Researcher: How does a nanobody grip a mostly helical surface where acidic and basic side chains lie among aromatic rings and a methionine? It has to cover the nonpolar groups while leaving the charges paired or in water. The target is phosphocarrier protein HPr from Eubacteriales.

Target sequence: MKTATYTVTNALGIHARPAADIARFVGKHKSEVTLTNGAKKANGKSVLMITALGAKKGAEVTVTVSGEDEEEVFTQLDDMFAHGFYEE

Starting nanobody: EVQLVESGGGLVQPGGSLRLSCVGSGRYTVFKTAGWYRQAPGQEPEFLARITFKGTTDYADSVKGRFTISRDLAKSTVYLQMDYLKPEDTAVYYCNAETFLDEEPAWGQGTQVTVSS

Predicted starting complex, target first:
């Protein structure tokens, strides 16, 4: 199991496009992924739940990854957060 | 917009060494796989080496023992160390990478390697 907390850095936060990127990527992998923003939790395979986190710029999002391919999954998710989901 | 940029090519004498670098950017910063190919004028592209995210490597027989692929995950960079270079290694060298993000595979613009006296 791997976990980290990230500060959202891109201007629009985790809106529909980052949510779709996350869900599509996670859906092709075996690990279970949970994203948490305060009291809100999202299954990493669900665009709707991820968008519903309401994670705006500055939000602190905790990501938990558990499974046989957790290293690949965590590395890619870490990169997404580190690069602001490749958005300004 | 260029997603992969090769560097490190140049002119080198036979028996010499070069290290090529390929730096990814944008959505090409984590490589599911990355590799090196070369193409001499009038020839088909030739596979040289490939490395996976887990570090598994594969080499063409023609370069095995002389070329080494490696990567630095933190720098989004894949390397090709080329030793004991021969005139036959003269070509444009390209890197290629696949991501986990459903992007089409990317190719760099190439870097020229010339092995000559």
């Amino acid at each position: 199991m791997k976990t980290a907390t990230y500060t959202v850095t891109n201007a629009l936060g985790i809106h529909a496009r980052p949510a779709a990127d996350i869900a599509r990527f996670v859906g092709k992998h075996k690990s279970e992924v949970t994203l948490t923003n305060g009291a809100k939790k999202a299954n990493g395979k669900s665009v709707l739940m991820i968008t519903a986190l309401g994670a705006k710029k500055g939000a602190e999002v905790t990501v938990t990854v558990s499974g046989e391919d957790e290293e690949e999954v965590f590395t890619q998710l870490d990169d997404m957060f580190a690069h602001g989901f490749y958005e300004e | 917009e260029v997603q992969l940029v090769e560097s490190g090519g140049g002119l080198v004498q036979p028996g010499g060494s070069l290290r090529l670098s390929c730096v990814g950017s944008g959505r090409y910063t984590v490589f599911k796989t990355a590799g090196w190919y070369r193409q001499a004028p009038g020839q088909e592209p030739e596979f040289l080496a490939r490395i996976t995210f887990k570090g598994t490597t594969d080499y063409a027989d023609s370069v095995k023992g002389r070329f080494t692929i490696s990567r630095d995950l933190a720098k989004s960079t894949v390397y090709l160390q080329m030793d004991y270079l021969k005139p036959e290694d003269t070509a444009v060298y390209y890197c290629n990478a696949e991501t986990f993000l459903d992007e089409e595979p990317a190719w760099g613009q190439g870097t020229q390697v010339t092995v000559s006296s």

Modeller: All structures and outcomes here are computed, and none is confirmed by experiment. Numbering runs sequentially along each chain, without an antibody scheme. At the start, the binder meets the target through its three loops: Arg27, Thr29 and Val30 in CDR1, Phe53 in CDR2, and Phe100 and Leu101 in CDR3. Each candidate is made from, and compared with, the best so far, which is the working design.

Researcher: What does Phe53→Tyr do in CDR2?

Modeller: It gives a poorer predicted binder. Phe53 rests against the target's Glu71, Glu72 and Thr75. Tyrosine adds a hydrogen bond to Thr75 but loses Glu71, while binder Thr29 and Val30 lose contact with target His83 and Thr75, respectively. The new bond apparently cannot repay the lost packing.

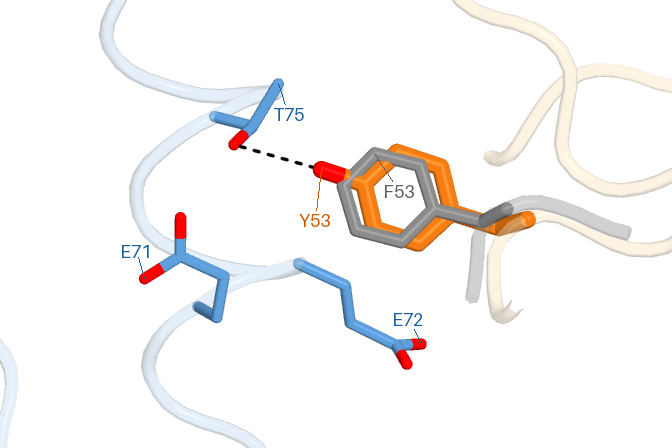
Phe53→Tyr, with the old side chain in gray, the new one in orange, and target Glu71, Glu72 and Thr75 in blue. Dashes in these pictures mark polar contacts in a single prediction; the description keeps to bonds found in a majority of the models.

Researcher: And Asp102→Asn in CDR3?

Modeller: That is predicted to be severely damaging. Asp102 has no persistent contact with the target, yet its neutral counterpart leaves the binder without a reliable placement. The contacts do not explain this.

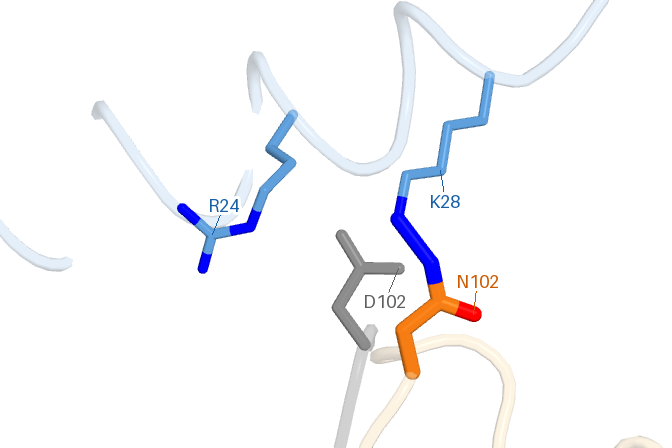
Asp102→Asn, shown with target Arg24 and Lys28.

Researcher: What about Asp102→Pro?

Modeller: It is predicted to destabilize the complex. Proline gains packing against target Arg24, where aspartate has no steady partner. Losing the charge or constraining the loop may cost more than that contact supplies.

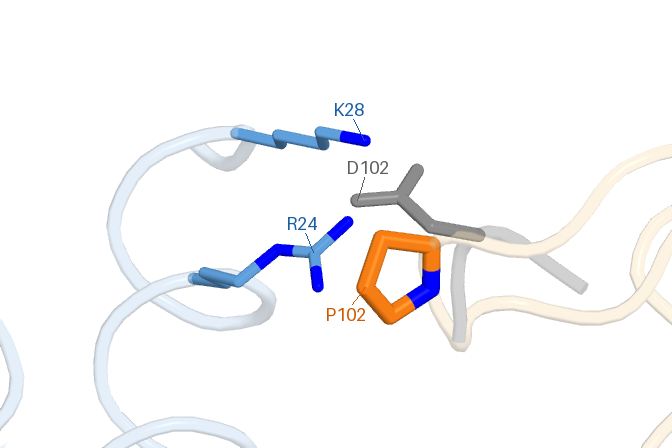
Asp102→Pro, shown with target Arg24 and Lys28.

Researcher: How does Arg27→Lys fare in CDR1?

Modeller: This candidate is a far poorer predicted binder. Arg27 forms a salt bridge with target Asp21 and lies against Tyr86, although it is close to the like charges of target Arg17 and Arg24. With lysine, no convincing complex emerges. Both are positive, so arginine's reach or flat guanidinium group may be what matters.

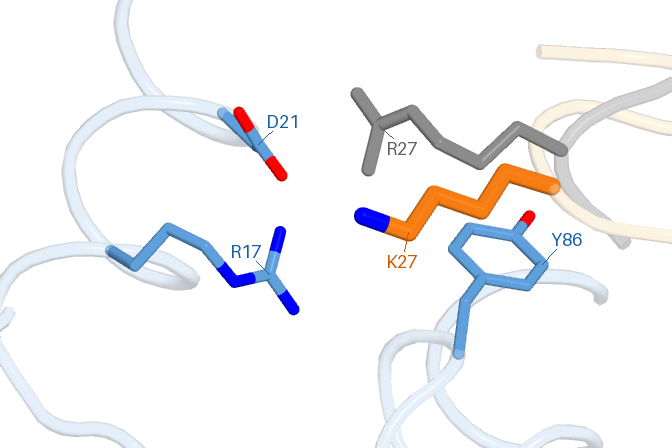
Arg27→Lys, with target Arg17, Asp21 and Tyr86.

Researcher: Back in CDR3, what follows from Asp102→Ser?

Modeller: Serine is predicted to be highly damaging. There is no lasting aspartate contact to lose, but the binding arrangement becomes uncertain. Since asparagine and proline also fall short, the carboxylate may support the loop's shape or provide longer-range attraction.

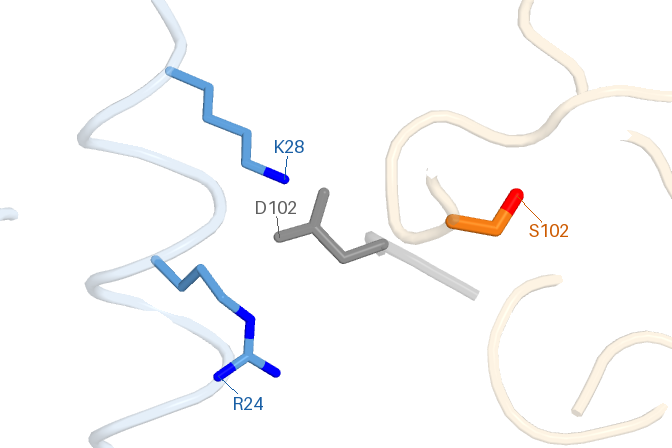
Asp102→Ser, shown with target Arg24 and Lys28.

Researcher: What happens with Phe53→Trp?

Modeller: The substitution is predicted to be damaging. The larger ring keeps target Glu72 and Thr75 but gives up Glu71, and binder Val30 comes away from Thr75. Extra ring area brings no new partners here.

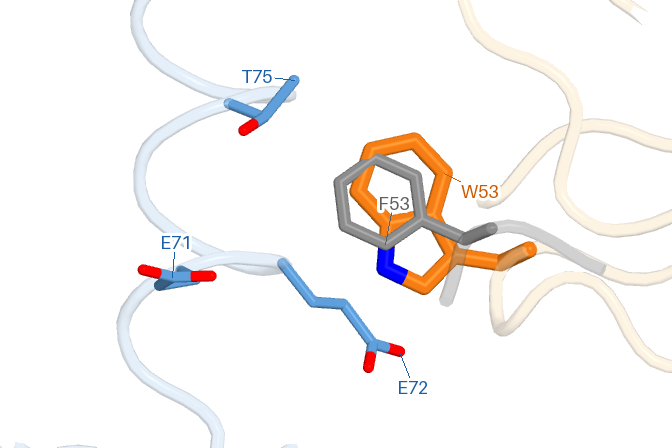
Phe53→Trp, with target Glu71, Glu72 and Thr75.

Researcher: And Thr29→Ser in CDR1?

Modeller: It is predicted to be tolerated, with essentially no change. Threonine hydrogen-bonds to target Asp79 and packs against His83, whereas serine only grazes them. Binder Phe100 meanwhile gains contact with target Gln76. Either that compensates or threonine's contacts contribute little. The working design keeps Thr29.

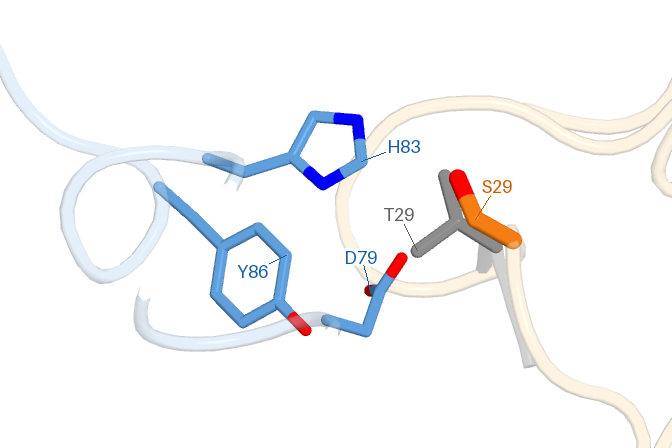
Thr29→Ser, with target Asp79, His83 and Tyr86.

Researcher: What does Phe100→Arg do in CDR3?

Modeller: It is predicted to destabilize the complex greatly. Phe100 sits against target Phe25 and Glu72, and the arginine variant cannot be placed with confidence. Arginine could in principle pair with the glutamate, but packing between the aromatic rings seems more important.

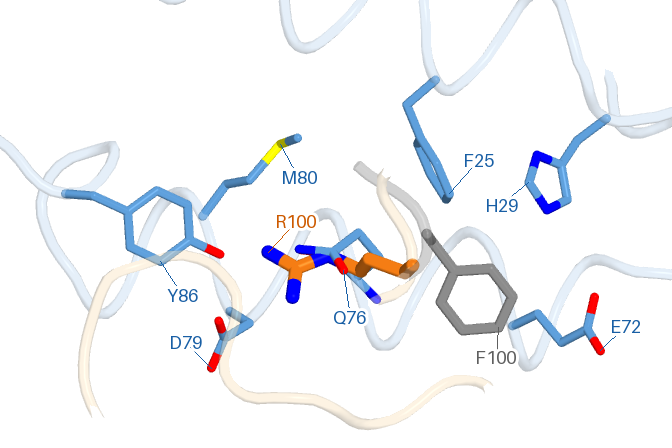
Phe100→Arg, laid onto the working design's pose, with target residues including Phe25, His29, Glu72 and Gln76.

Researcher: How about Val30→Arg in CDR1?

Modeller: The result is a much poorer predicted binder. Valine nestles against target Thr75 and Asp79, while arginine yields no dependable binding geometry. A long, charged side chain may not fit there, even beside an acid.

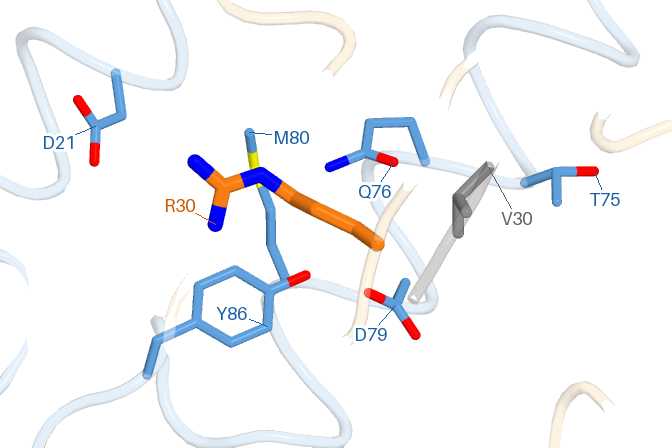
Val30→Arg, with target residues including Thr75, Gln76 and Asp79.

Researcher: What is the effect of Phe53→Leu?

Modeller: Strong destabilization is predicted. The ring's contacts with target Glu71, Glu72 and Thr75 give way to an unresolved interface. Leucine is also hydrophobic, which suggests that this stretch of helix prefers a flat aromatic face.

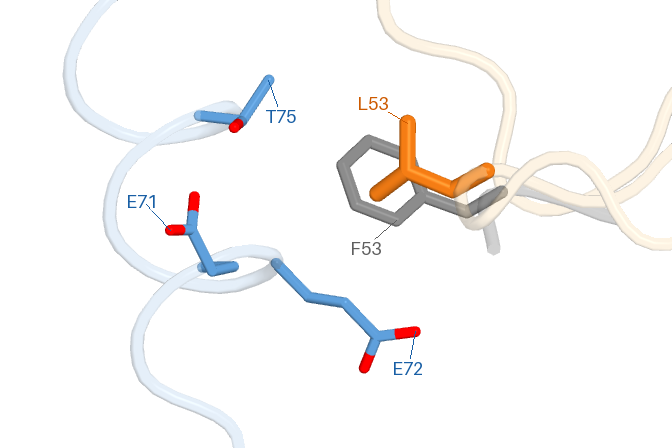
Phe53→Leu, with target Glu71, Glu72 and Thr75.

Researcher: And Leu101→Phe in CDR3?

Modeller: That makes a poorer predicted binder. Leucine touches target Phe25, Gln76, Met80 and Tyr86, a largely nonpolar patch. Phenylalanine retains all but Phe25, perhaps because a rigid ring follows the contours less well.

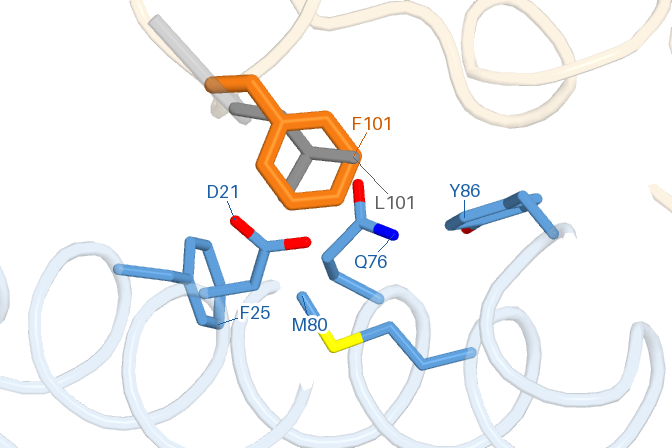
Leu101→Phe, with target Asp21, Phe25, Gln76, Met80 and Tyr86.

Researcher: Where does Phe100→Thr lead?

Modeller: It is predicted to be very damaging. Without the ring that meets target Phe25 and Glu72, the binder has no credible docked position. Threonine is probably too small and polar to cover that surface.

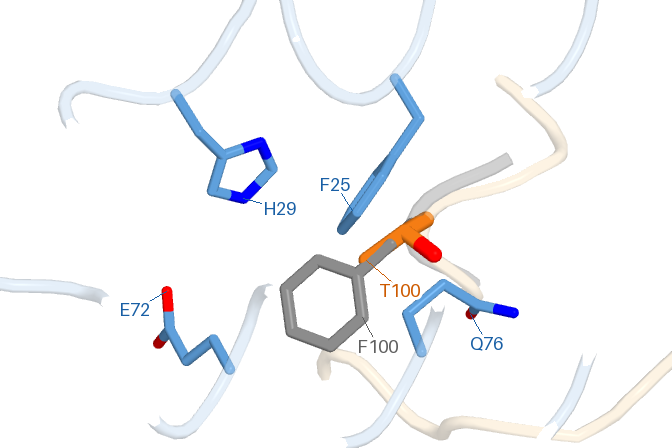
Phe100→Thr, laid onto the working design's pose, with target Phe25, His29, Glu72 and Gln76.

Researcher: What about Thr29→Lys?

Modeller: Lysine is predicted to destabilize the complex severely. Threonine contacts target Asp79 and His83, but this variant's placement is too uncertain to assign contacts. Given that serine is tolerated, the likely trouble is added length or charge.

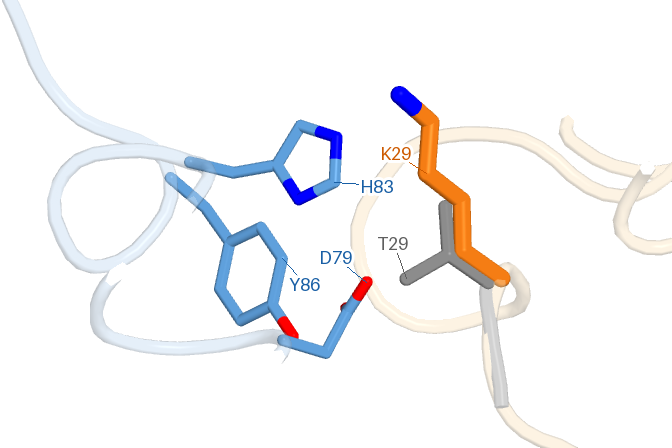
Thr29→Lys, with target Asp79, His83 and Tyr86.

Researcher: How does Phe53→His compare?

Modeller: It is a poorer predicted binder, so the working design is still the starting sequence. Histidine holds target Glu72 and Thr75 but loses Glu71, although binder Val30 picks up target Gln76. All three alternative rings miss Glu71, which may help explain the preference for phenylalanine.

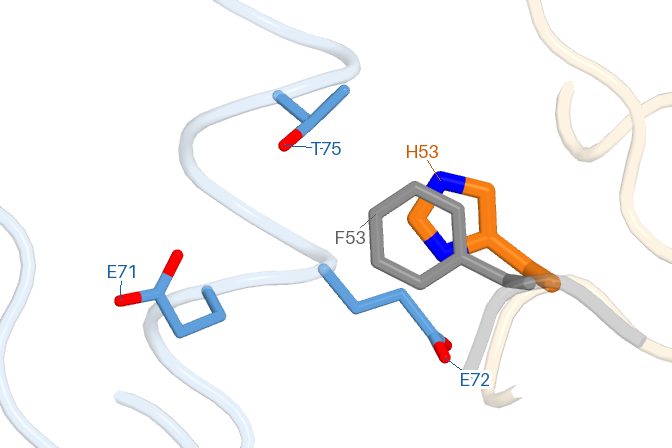
Phe53→His, with target Glu71, Glu72 and Thr75.

Researcher: What happens with Leu101→Met?

Modeller: It is predicted to be advantageous, and it enters the working design. Methionine keeps target Phe25, Gln76 and Met80, trades Tyr86 for Asp21, and adds a backbone hydrogen bond with target Arg24. Its flexible, unbranched chain may fit the patch more closely.

The CDR1 contacts change too. Binder Tyr28 gains a hydrogen bond to target Asp21 and packs against Asp21 and Met80. Binder Arg27 loses its salt bridge to Asp21, and Thr29 loses its hydrogen bond to target Asp79 and its packing with His83. The benefit may therefore come partly from this wider rearrangement.

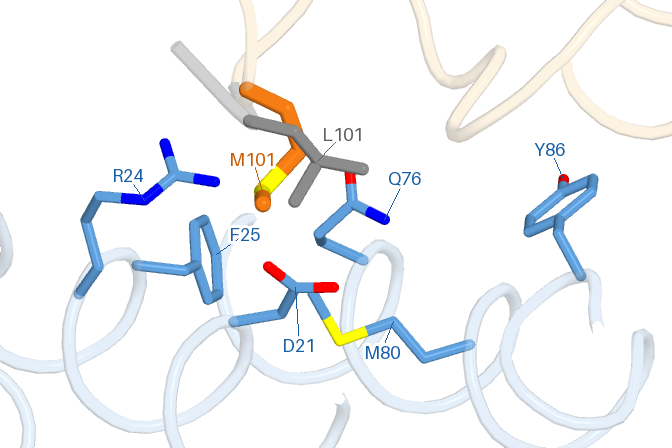
Leu101→Met, with target Asp21, Arg24, Phe25, Gln76, Met80 and Tyr86.

Researcher: On that background, what does Phe100→Tyr do?

Modeller: It is predicted to be damaging and is not kept. Tyrosine retains target Phe25 and Glu72, adds His29 and Gln76, and hydrogen-bonds to Glu72. Binder Arg27 moves away from target Arg17 and bonds to the backbone of target Tyr86, a residue that binder Met101 now touches too. However, binder Tyr28 loses both its hydrogen bond and its packing with target Asp21, which may outweigh those gains.

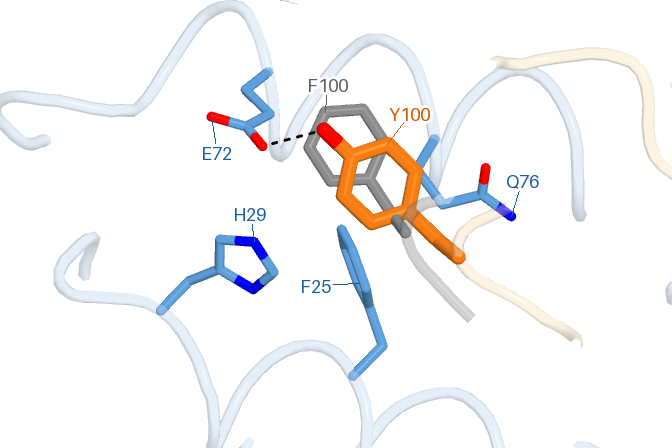
Phe100→Tyr, with target Phe25, His29, Glu72 and Gln76.

Researcher: And Thr29→Pro?

Modeller: Proline is predicted to stabilize the complex and joins Met101 in the working design. By this stage Thr29 only brushes target Asp79 and Tyr86. Proline settles against Tyr86, and its binder neighbour Tyr28 gains target Phe85. The compact ring may supply nonpolar surface while holding CDR1 in a suitable shape, with no hydrogen bond to Asp79 left to sacrifice.

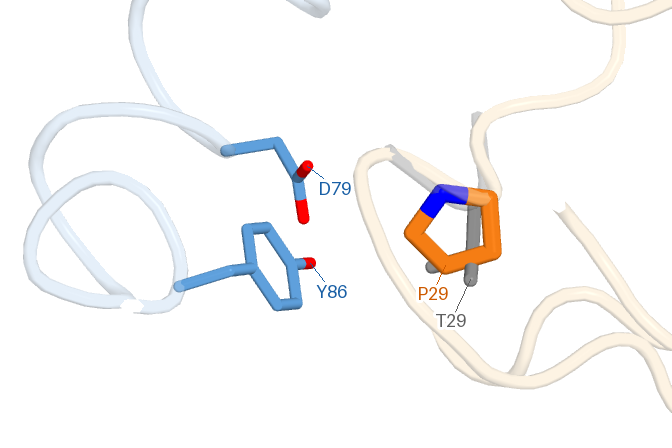
Thr29→Pro, with target Asp79 and Tyr86.

Researcher: How does Tyr28→His fare in CDR1?

Modeller: It is a far poorer predicted binder, so tyrosine stays. Tyr28 hydrogen-bonds to target Asp21 and lies against Asp21, Met80, Phe85 and Tyr86, whereas histidine gives no trustworthy arrangement. The smaller ring probably cannot reach the acid and cover the nonpolar residues at once.

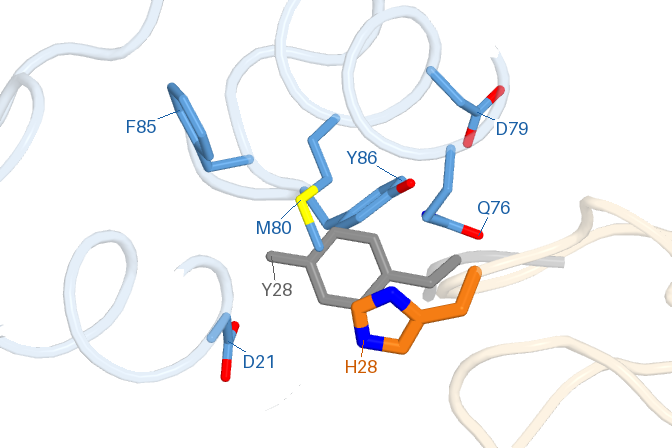
Tyr28→His, with target residues including Asp21, Met80, Phe85 and Tyr86.

Researcher: Which design comes out best overall?

Modeller: The one carrying Leu101→Met and Thr29→Pro. It is a far better predicted binder than the start, with moderate confidence in its modelled interface.

Final sequence: EVQLVESGGGLVQPGGSLRLSCVGSGRYPVFKTAGWYRQAPGQEPEFLARITFKGTTDYADSVKGRFTISRDLAKSTVYLQMDYLKPEDTAVYYCNAETFMDEEPAWGQGTQVTVSS

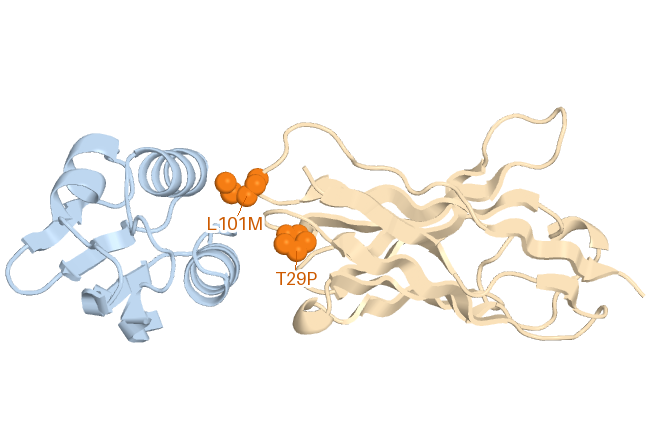
The final complex, with the target in pale blue, the binder in pale orange, and the substituted binder side chains Pro29 and Met101 as orange spheres.

Researcher: What does this target want from a binder?

Modeller: The predictions favor close, mostly nonpolar packing with well-placed hydrogen bonds. In CDR3, that means a flexible methionine at 101 against target Phe25 and Met80, and phenylalanine at 100 against target Phe25, Glu72 and Gln76. In CDR2, phenylalanine at 53 spans target Glu71, Glu72 and Thr75.

In CDR1, they favor tyrosine at 28, linking target Asp21 to Met80, Phe85 and Tyr86. Arginine at 27 and proline at 29 both meet target Tyr86, though proline's advantage is modelled only alongside Met101. A compact valine at 30 suits target Gln76 and Asp79. Binder Asp102 is also preferred, for reasons the contacts leave open.

The predictions argue against long positive side chains at 29, 30 or 100, despite the nearby acids. They also disfavor lysine at 27, histidine at 28, phenylalanine at 101, and removing or elaborating the rings at 53 and 100. On this surface, an added hydrogen bond has to be weighed against the contacts lost elsewhere.